The target is 50S ribosomal protein L29 from Bradyrhizobium.

Target sequence: MRNRKAAEANADVEARIAQIEQMTLEQIATFQGRMLTDIGTGRIAPREARAIDRALRKRLKAIEQELQQDG

Starting minibinder: SEEEEEIALILAKIAIILAKLIRFLLKRHIERGINVEASKKNFKKISSLIEKLEKIQAKVKAGKLNEELAKELMETIKSVREVYEEMKRSS

Folding the sequences together gives this model.
């Protein structure tokens, strides 16, 4: 059913964002390479790519702040 | 297309942020005396890659995205990751 498929797609996006929020810098570097492949094969839709972009930028800013506090 | 341009801009922006964090880590290694000569080499390399990414980003914003520029973007992103791996291997 369309509503269930839309709900599953939203849950998949939310799960991916939750994973990004916990990523280390090493994991983000690896993830970006996979993102290239996934976009090329259609596994990441444009709407999803925009959500991932926002989450990654937020996470990278958080990592930057943590590193500056250590230094 | 506009969609391809948007995706290319997303990839370039993320790569720039990532590369700047890698450069920050390399600067910190140099300051702490960790693999100083290798870190200086990688700092120079990542700085060059950041400049290249910024030029690619500007070309995409100017509507100049084509197959060759997309390939250059992907190769540059790969090079950023290779610098990070080299930094980790040298540590």

Nothing here was measured: every structure and every effect on binding is a prediction.

The first step made the mutations E6→R and F24→T in the starting binder, which served as the template, the best design so far. The pair was predicted to compromise binding. E6 had formed a salt bridge with the target's R50, and F24 had rested against the target's L67. Neither replacement kept a steady contact, although the binder's R81 picked up the target's T30. Arginine brought a like charge toward R50 and threonine offered less hydrophobic surface, so either could have contributed.

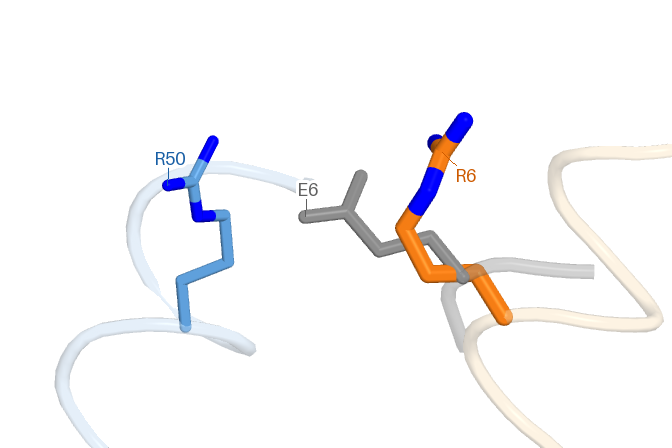
E6→R beside the target's R50, with the old side chain in gray, the new one in orange and target residues in blue. Throughout, dashed lines are the polar contacts of just the one model drawn; a bond that most other predictions lack is treated as absent in the text.

The next step combined L11→F and L21→H. Predicted affinity fell far below the template's. L11 had packed against the target's M35 and L36, with a backbone hydrogen bond to Q32, while L21 had lain against the target's L25, L60 and E64. The variant could not be placed on the target with confidence. Added bulk at 11 or added polarity at 21 may have disturbed these largely hydrophobic contacts.

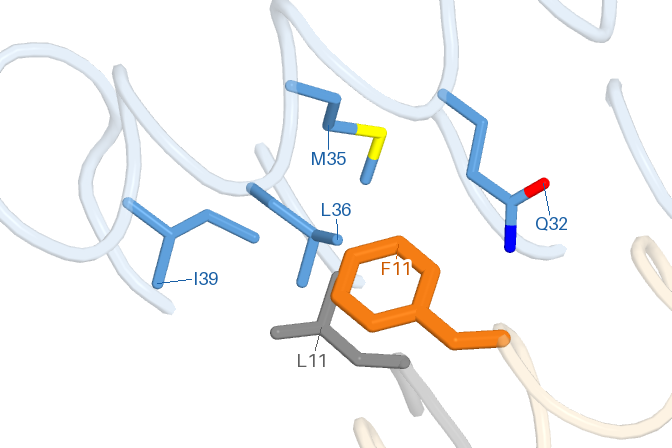
L11→F with the target's Q32, M35, L36 and I39.

In the F24→P variant, modelled binding was weaker than in the template. The ring that had touched the target's L67 was gone, and no reliable binding arrangement emerged. Proline also lacks the backbone NH that a helix uses for hydrogen bonding, so it may have distorted the binder's first helix.

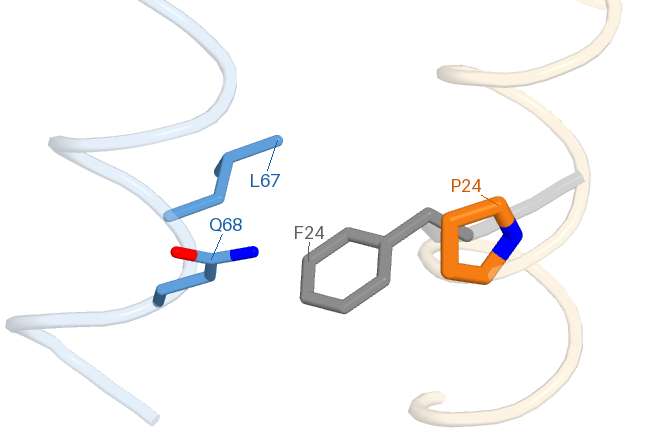
F24→P near the target's L67 and Q68.

According to the model, L18→M decreased binding. Leucine had packed against the target's L25 and A29, and methionine kept these while also reaching I28 and L60. The contacts alone did not explain the loss, though holding a more flexible side chain in place may have carried a cost.

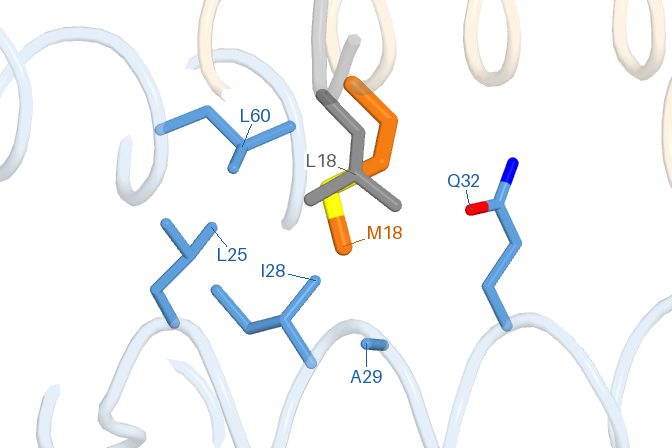
L18→M among the target's L25, I28, A29, Q32 and L60.

With L18→K and I77→V together, computed affinity dropped sharply. L18 had sat on the target's L25 and A29, and I77, in the binder's third helix, on the target's Q32. The variant's position on the target was uncertain. Putting a charge against a nonpolar patch was a plausible cause, but the shorter side chain at 77 could also have mattered.

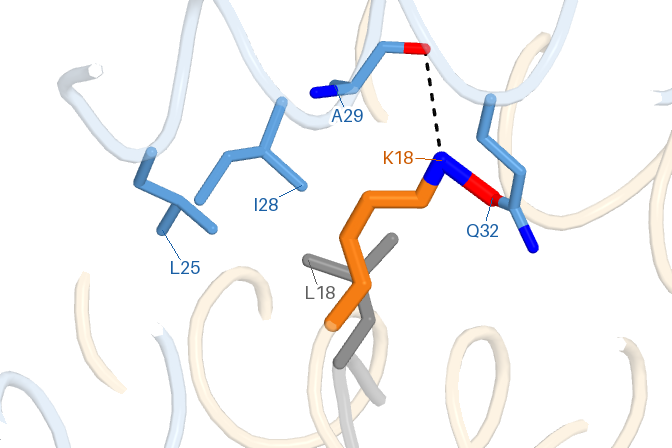
L18→K with the target's L25, I28, A29 and Q32.

The mutation F24→N was expected to impair binding. Where phenylalanine had packed against the target's L67, asparagine only grazed E64, and the binder's L21 lost its contact with the target's L25. Taken with the threonine and proline variants, this suggested that position 24 benefited from a large hydrophobic side chain.

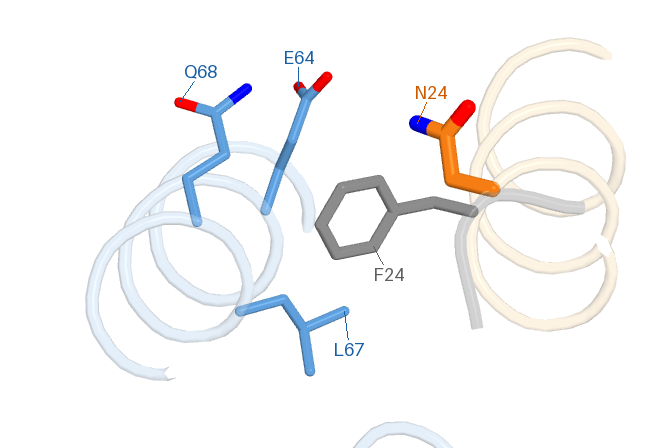
F24→N near the target's E64, L67 and Q68.

For A15→V, predicted affinity was lower than the template's. Both alanine and valine made only glancing contact with the target's Q32, but the backbone hydrogen bond from the binder's L11 to Q32 disappeared. Valine branches close to the backbone and suits a helix less well than alanine, so it may have nudged the local geometry without adding useful packing.

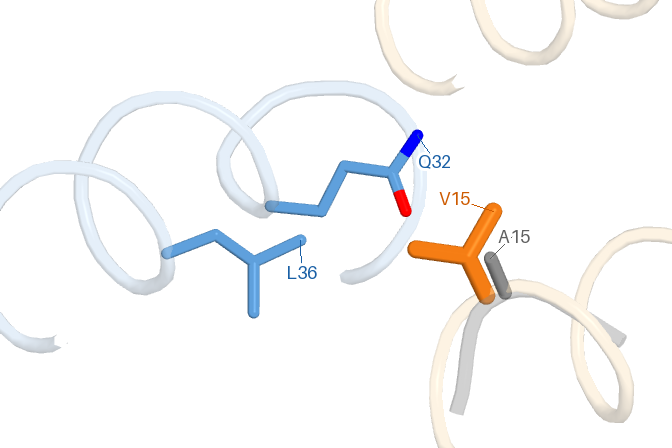
A15→V beside the target's Q32 and L36.

In the variant carrying I14→V and R28→G, the modelled interaction was weaker. Valine still touched the target's Q32 and L56, as isoleucine had. Glycine, however, gave up the hydrogen bond that R28 had made to the backbone of the target's L67. That loss was the more visible one, but looser packing at 14 could not be ruled out.

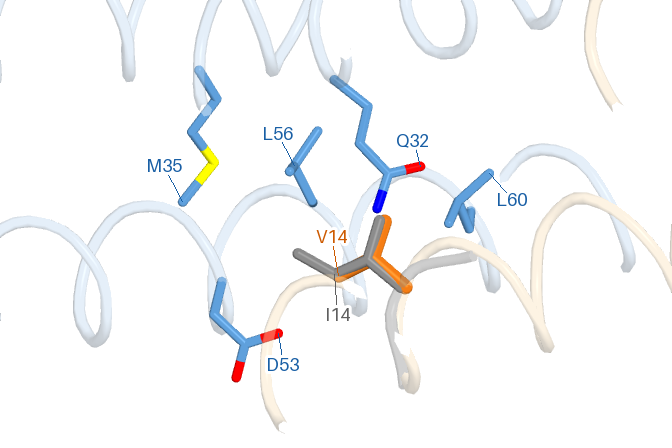
I14→V with the target's Q32, M35, D53, L56 and L60.

The model indicated that I14→F reduced binding. Isoleucine had nestled against the target's Q32 and L56, whereas the phenylalanine variant found no dependable fit. A rigid aromatic ring was perhaps the wrong size or shape for a spot in the middle of the interface.

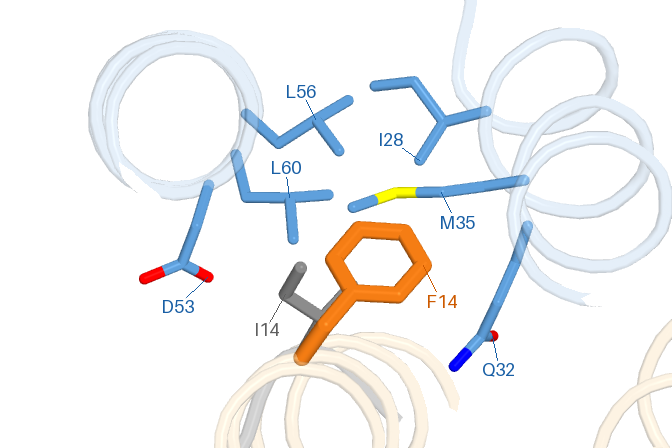
I14→F among the target's I28, Q32, M35, D53, L56 and L60.

As a result of L11→R, predicted affinity decreased. Arginine stayed against the target's L36 and made a hydrogen bond to its backbone, but lost leucine's packing on M35 and the backbone hydrogen bond to Q32. Elsewhere, the binder's Y84 gained the target's A29, while I77 parted from Q32. The new polar contact apparently did not make up for leucine's fit on this hydrophobic surface.

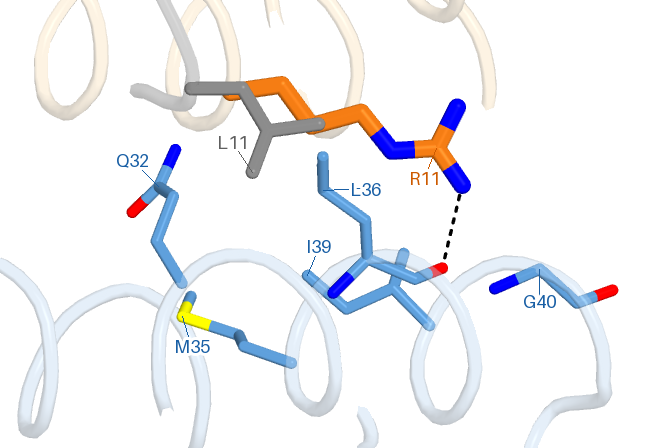
L11→R with the target's Q32, M35, L36, I39 and G40.

Making I17→S and L21→W together was predicted to damage binding severely. I17 had packed against the target's R57 and L60, and L21 against the target's L25, L60 and E64. No convincing complex was found for the variant. Serine may have left a gap while tryptophan crowded the surface one helical turn away, but the two effects could not be separated.

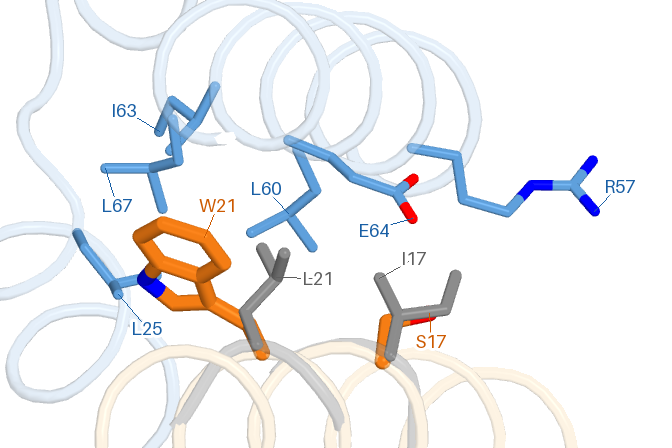
L21→W and I17→S, with the variant laid onto the template's pose, near the target's L25, R57, L60, I63, E64 and L67.

For I10→W paired with L18→K, computed affinity was far below the template's. I10 had fitted against the target's A49, R50 and D53, and L18 against the target's L25 and A29. The model could not settle on where this variant sat. Both variants containing K18 had now suffered large losses, which cast suspicion on the lysine, though it was never tried alone and tryptophan's bulk could also have hurt.

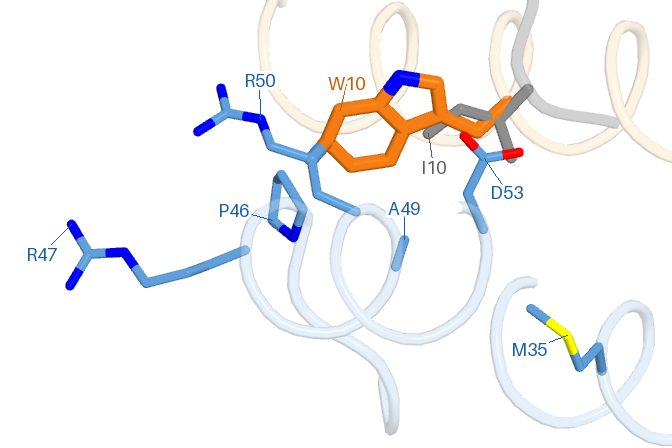
I10→W with the target's M35, P46, R47, A49, R50 and D53.

In the variant with I10→L and Y84→L, predicted binding was far stronger, and it became the new template. The binder shifted on the target. L10 kept isoleucine's contact with the target's R50 but exchanged A49 and D53 for I39 and P46. In the third helix, Y84 had packed on the target's L25 and E26 and made a hydrogen bond to the E26 backbone; L84 rested on A29 instead.

The shift brought the binder's I14 and A15 onto the target's L36 and moved I7 from the target's I39 to P46. E6 no longer packed against R50, and L11 lost its backbone hydrogen bond to Q32. The gain may have come from seating the hydrophobic surfaces better, but neither mutation could be credited alone.

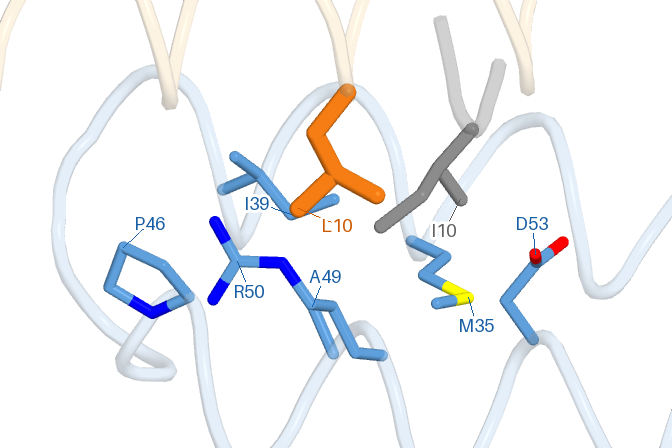
I10→L with the target's M35, I39, P46, A49, R50 and D53.

According to the model, adding L18→F and L84→F to this template greatly decreased binding, and the binder shifted again. Position 18 went from the target's A29 and Q32 to its L25 and A29, while position 84 spread from A29 onto L25 and E26 as well. The binder's K88 gained a salt bridge with E26, and F24 moved from the target's L25 back to L67. Meanwhile, I14 and A15 both came off the target's L36. One or both rings seem to have pushed the binder out of its favorable seating.

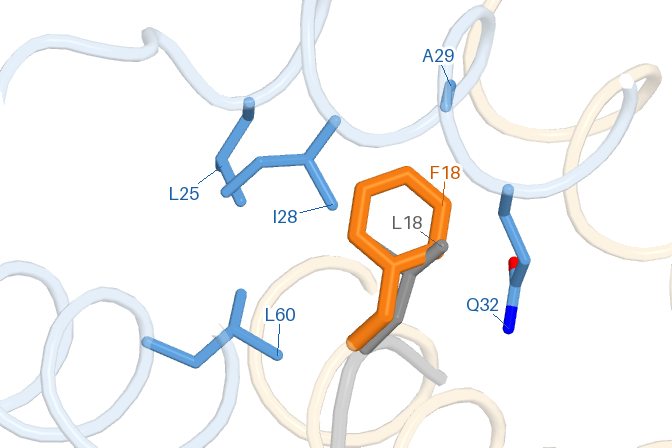
L18→F, with the old binder laid onto the new pose, near the target's L25, I28, A29, Q32 and L60.

With I17→R, computed affinity increased, and the mutation was carried into the template. Isoleucine had only leaned on the target's R57. Arginine formed a salt bridge with the target's D53, made a hydrogen bond to Q32 and packed against L60. It probably suited this mixed surface because its long aliphatic stem could cover a hydrophobic residue while its charged tip reached polar partners.

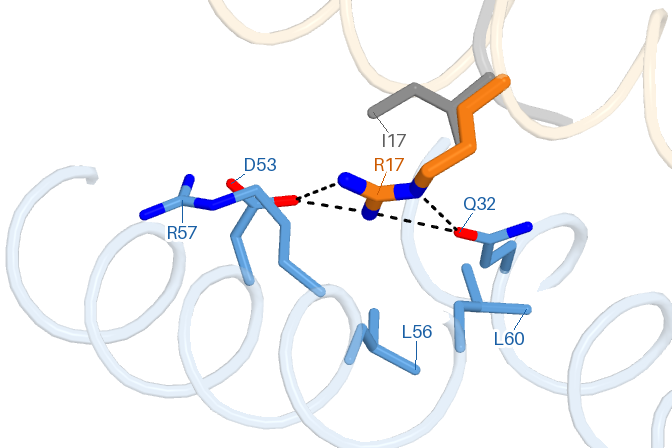
I17→R among the target's Q32, D53, L56, R57 and L60.

Changing the binder with L25→V was predicted to weaken binding. Leucine had packed against the target's E26, whereas valine made no lasting contact. The shorter side chain probably could not span the gap, and the template was kept.

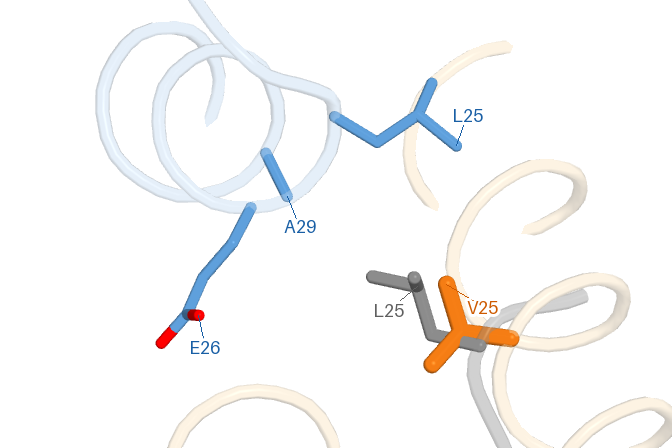
The binder's L25→V near the target's L25, E26 and A29.

The best design overall carried I10→L, I17→R and Y84→L. It was predicted to bind far better than the starting binder, with a confidently modelled interface.

Final minibinder: SEEEEEIALLLAKIAIRLAKLIRFLLKRHIERGINVEASKKNFKKISSLIEKLEKIQAKVKAGKLNEELAKELMETIKSVREVLEEMKRSS

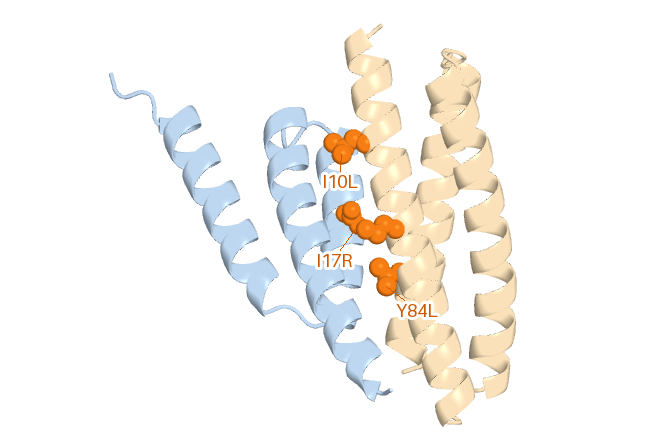
The final complex, with the target in pale blue, the binder in pale orange and the side chains that differ from the start as orange spheres.

For this target, the predictions favor a binder whose first helix presents a row of medium-sized hydrophobic side chains. In the best model, the binder's I7, L10, L11 and I14 covered the target's M35, L36, I39 and P46, with the small A15 tucked against L36. Leucines at 18 and 21, followed by F24 and L25, covered the target's stretch from L25 to Q32. The third helix added I77 against the target's L36 and L84 against A29.

The models favor long polar side chains where a partner is within reach, most clearly arginine at 17, engaging the target's D53 and Q32. The binder's K13 also paired with D53, though it lay near the like-charged R57. R81 made hydrogen bonds to the target's T37 and the G33 backbone, and K88 to T30.

The predictions argue against arginine at 11, phenylalanine at 14, valine at 15 or 25, methionine at 18, and proline or small polar residues at 24, though all but the mutation at 25 were tried before the binder shifted. Lysine at 18 and new aromatic rings at 10, 11, 18, 21 or 84 also look risky, on evidence from paired mutations only. Overall, the models favor side chains that match the shape and polarity of the target's surface over those that simply add bulk.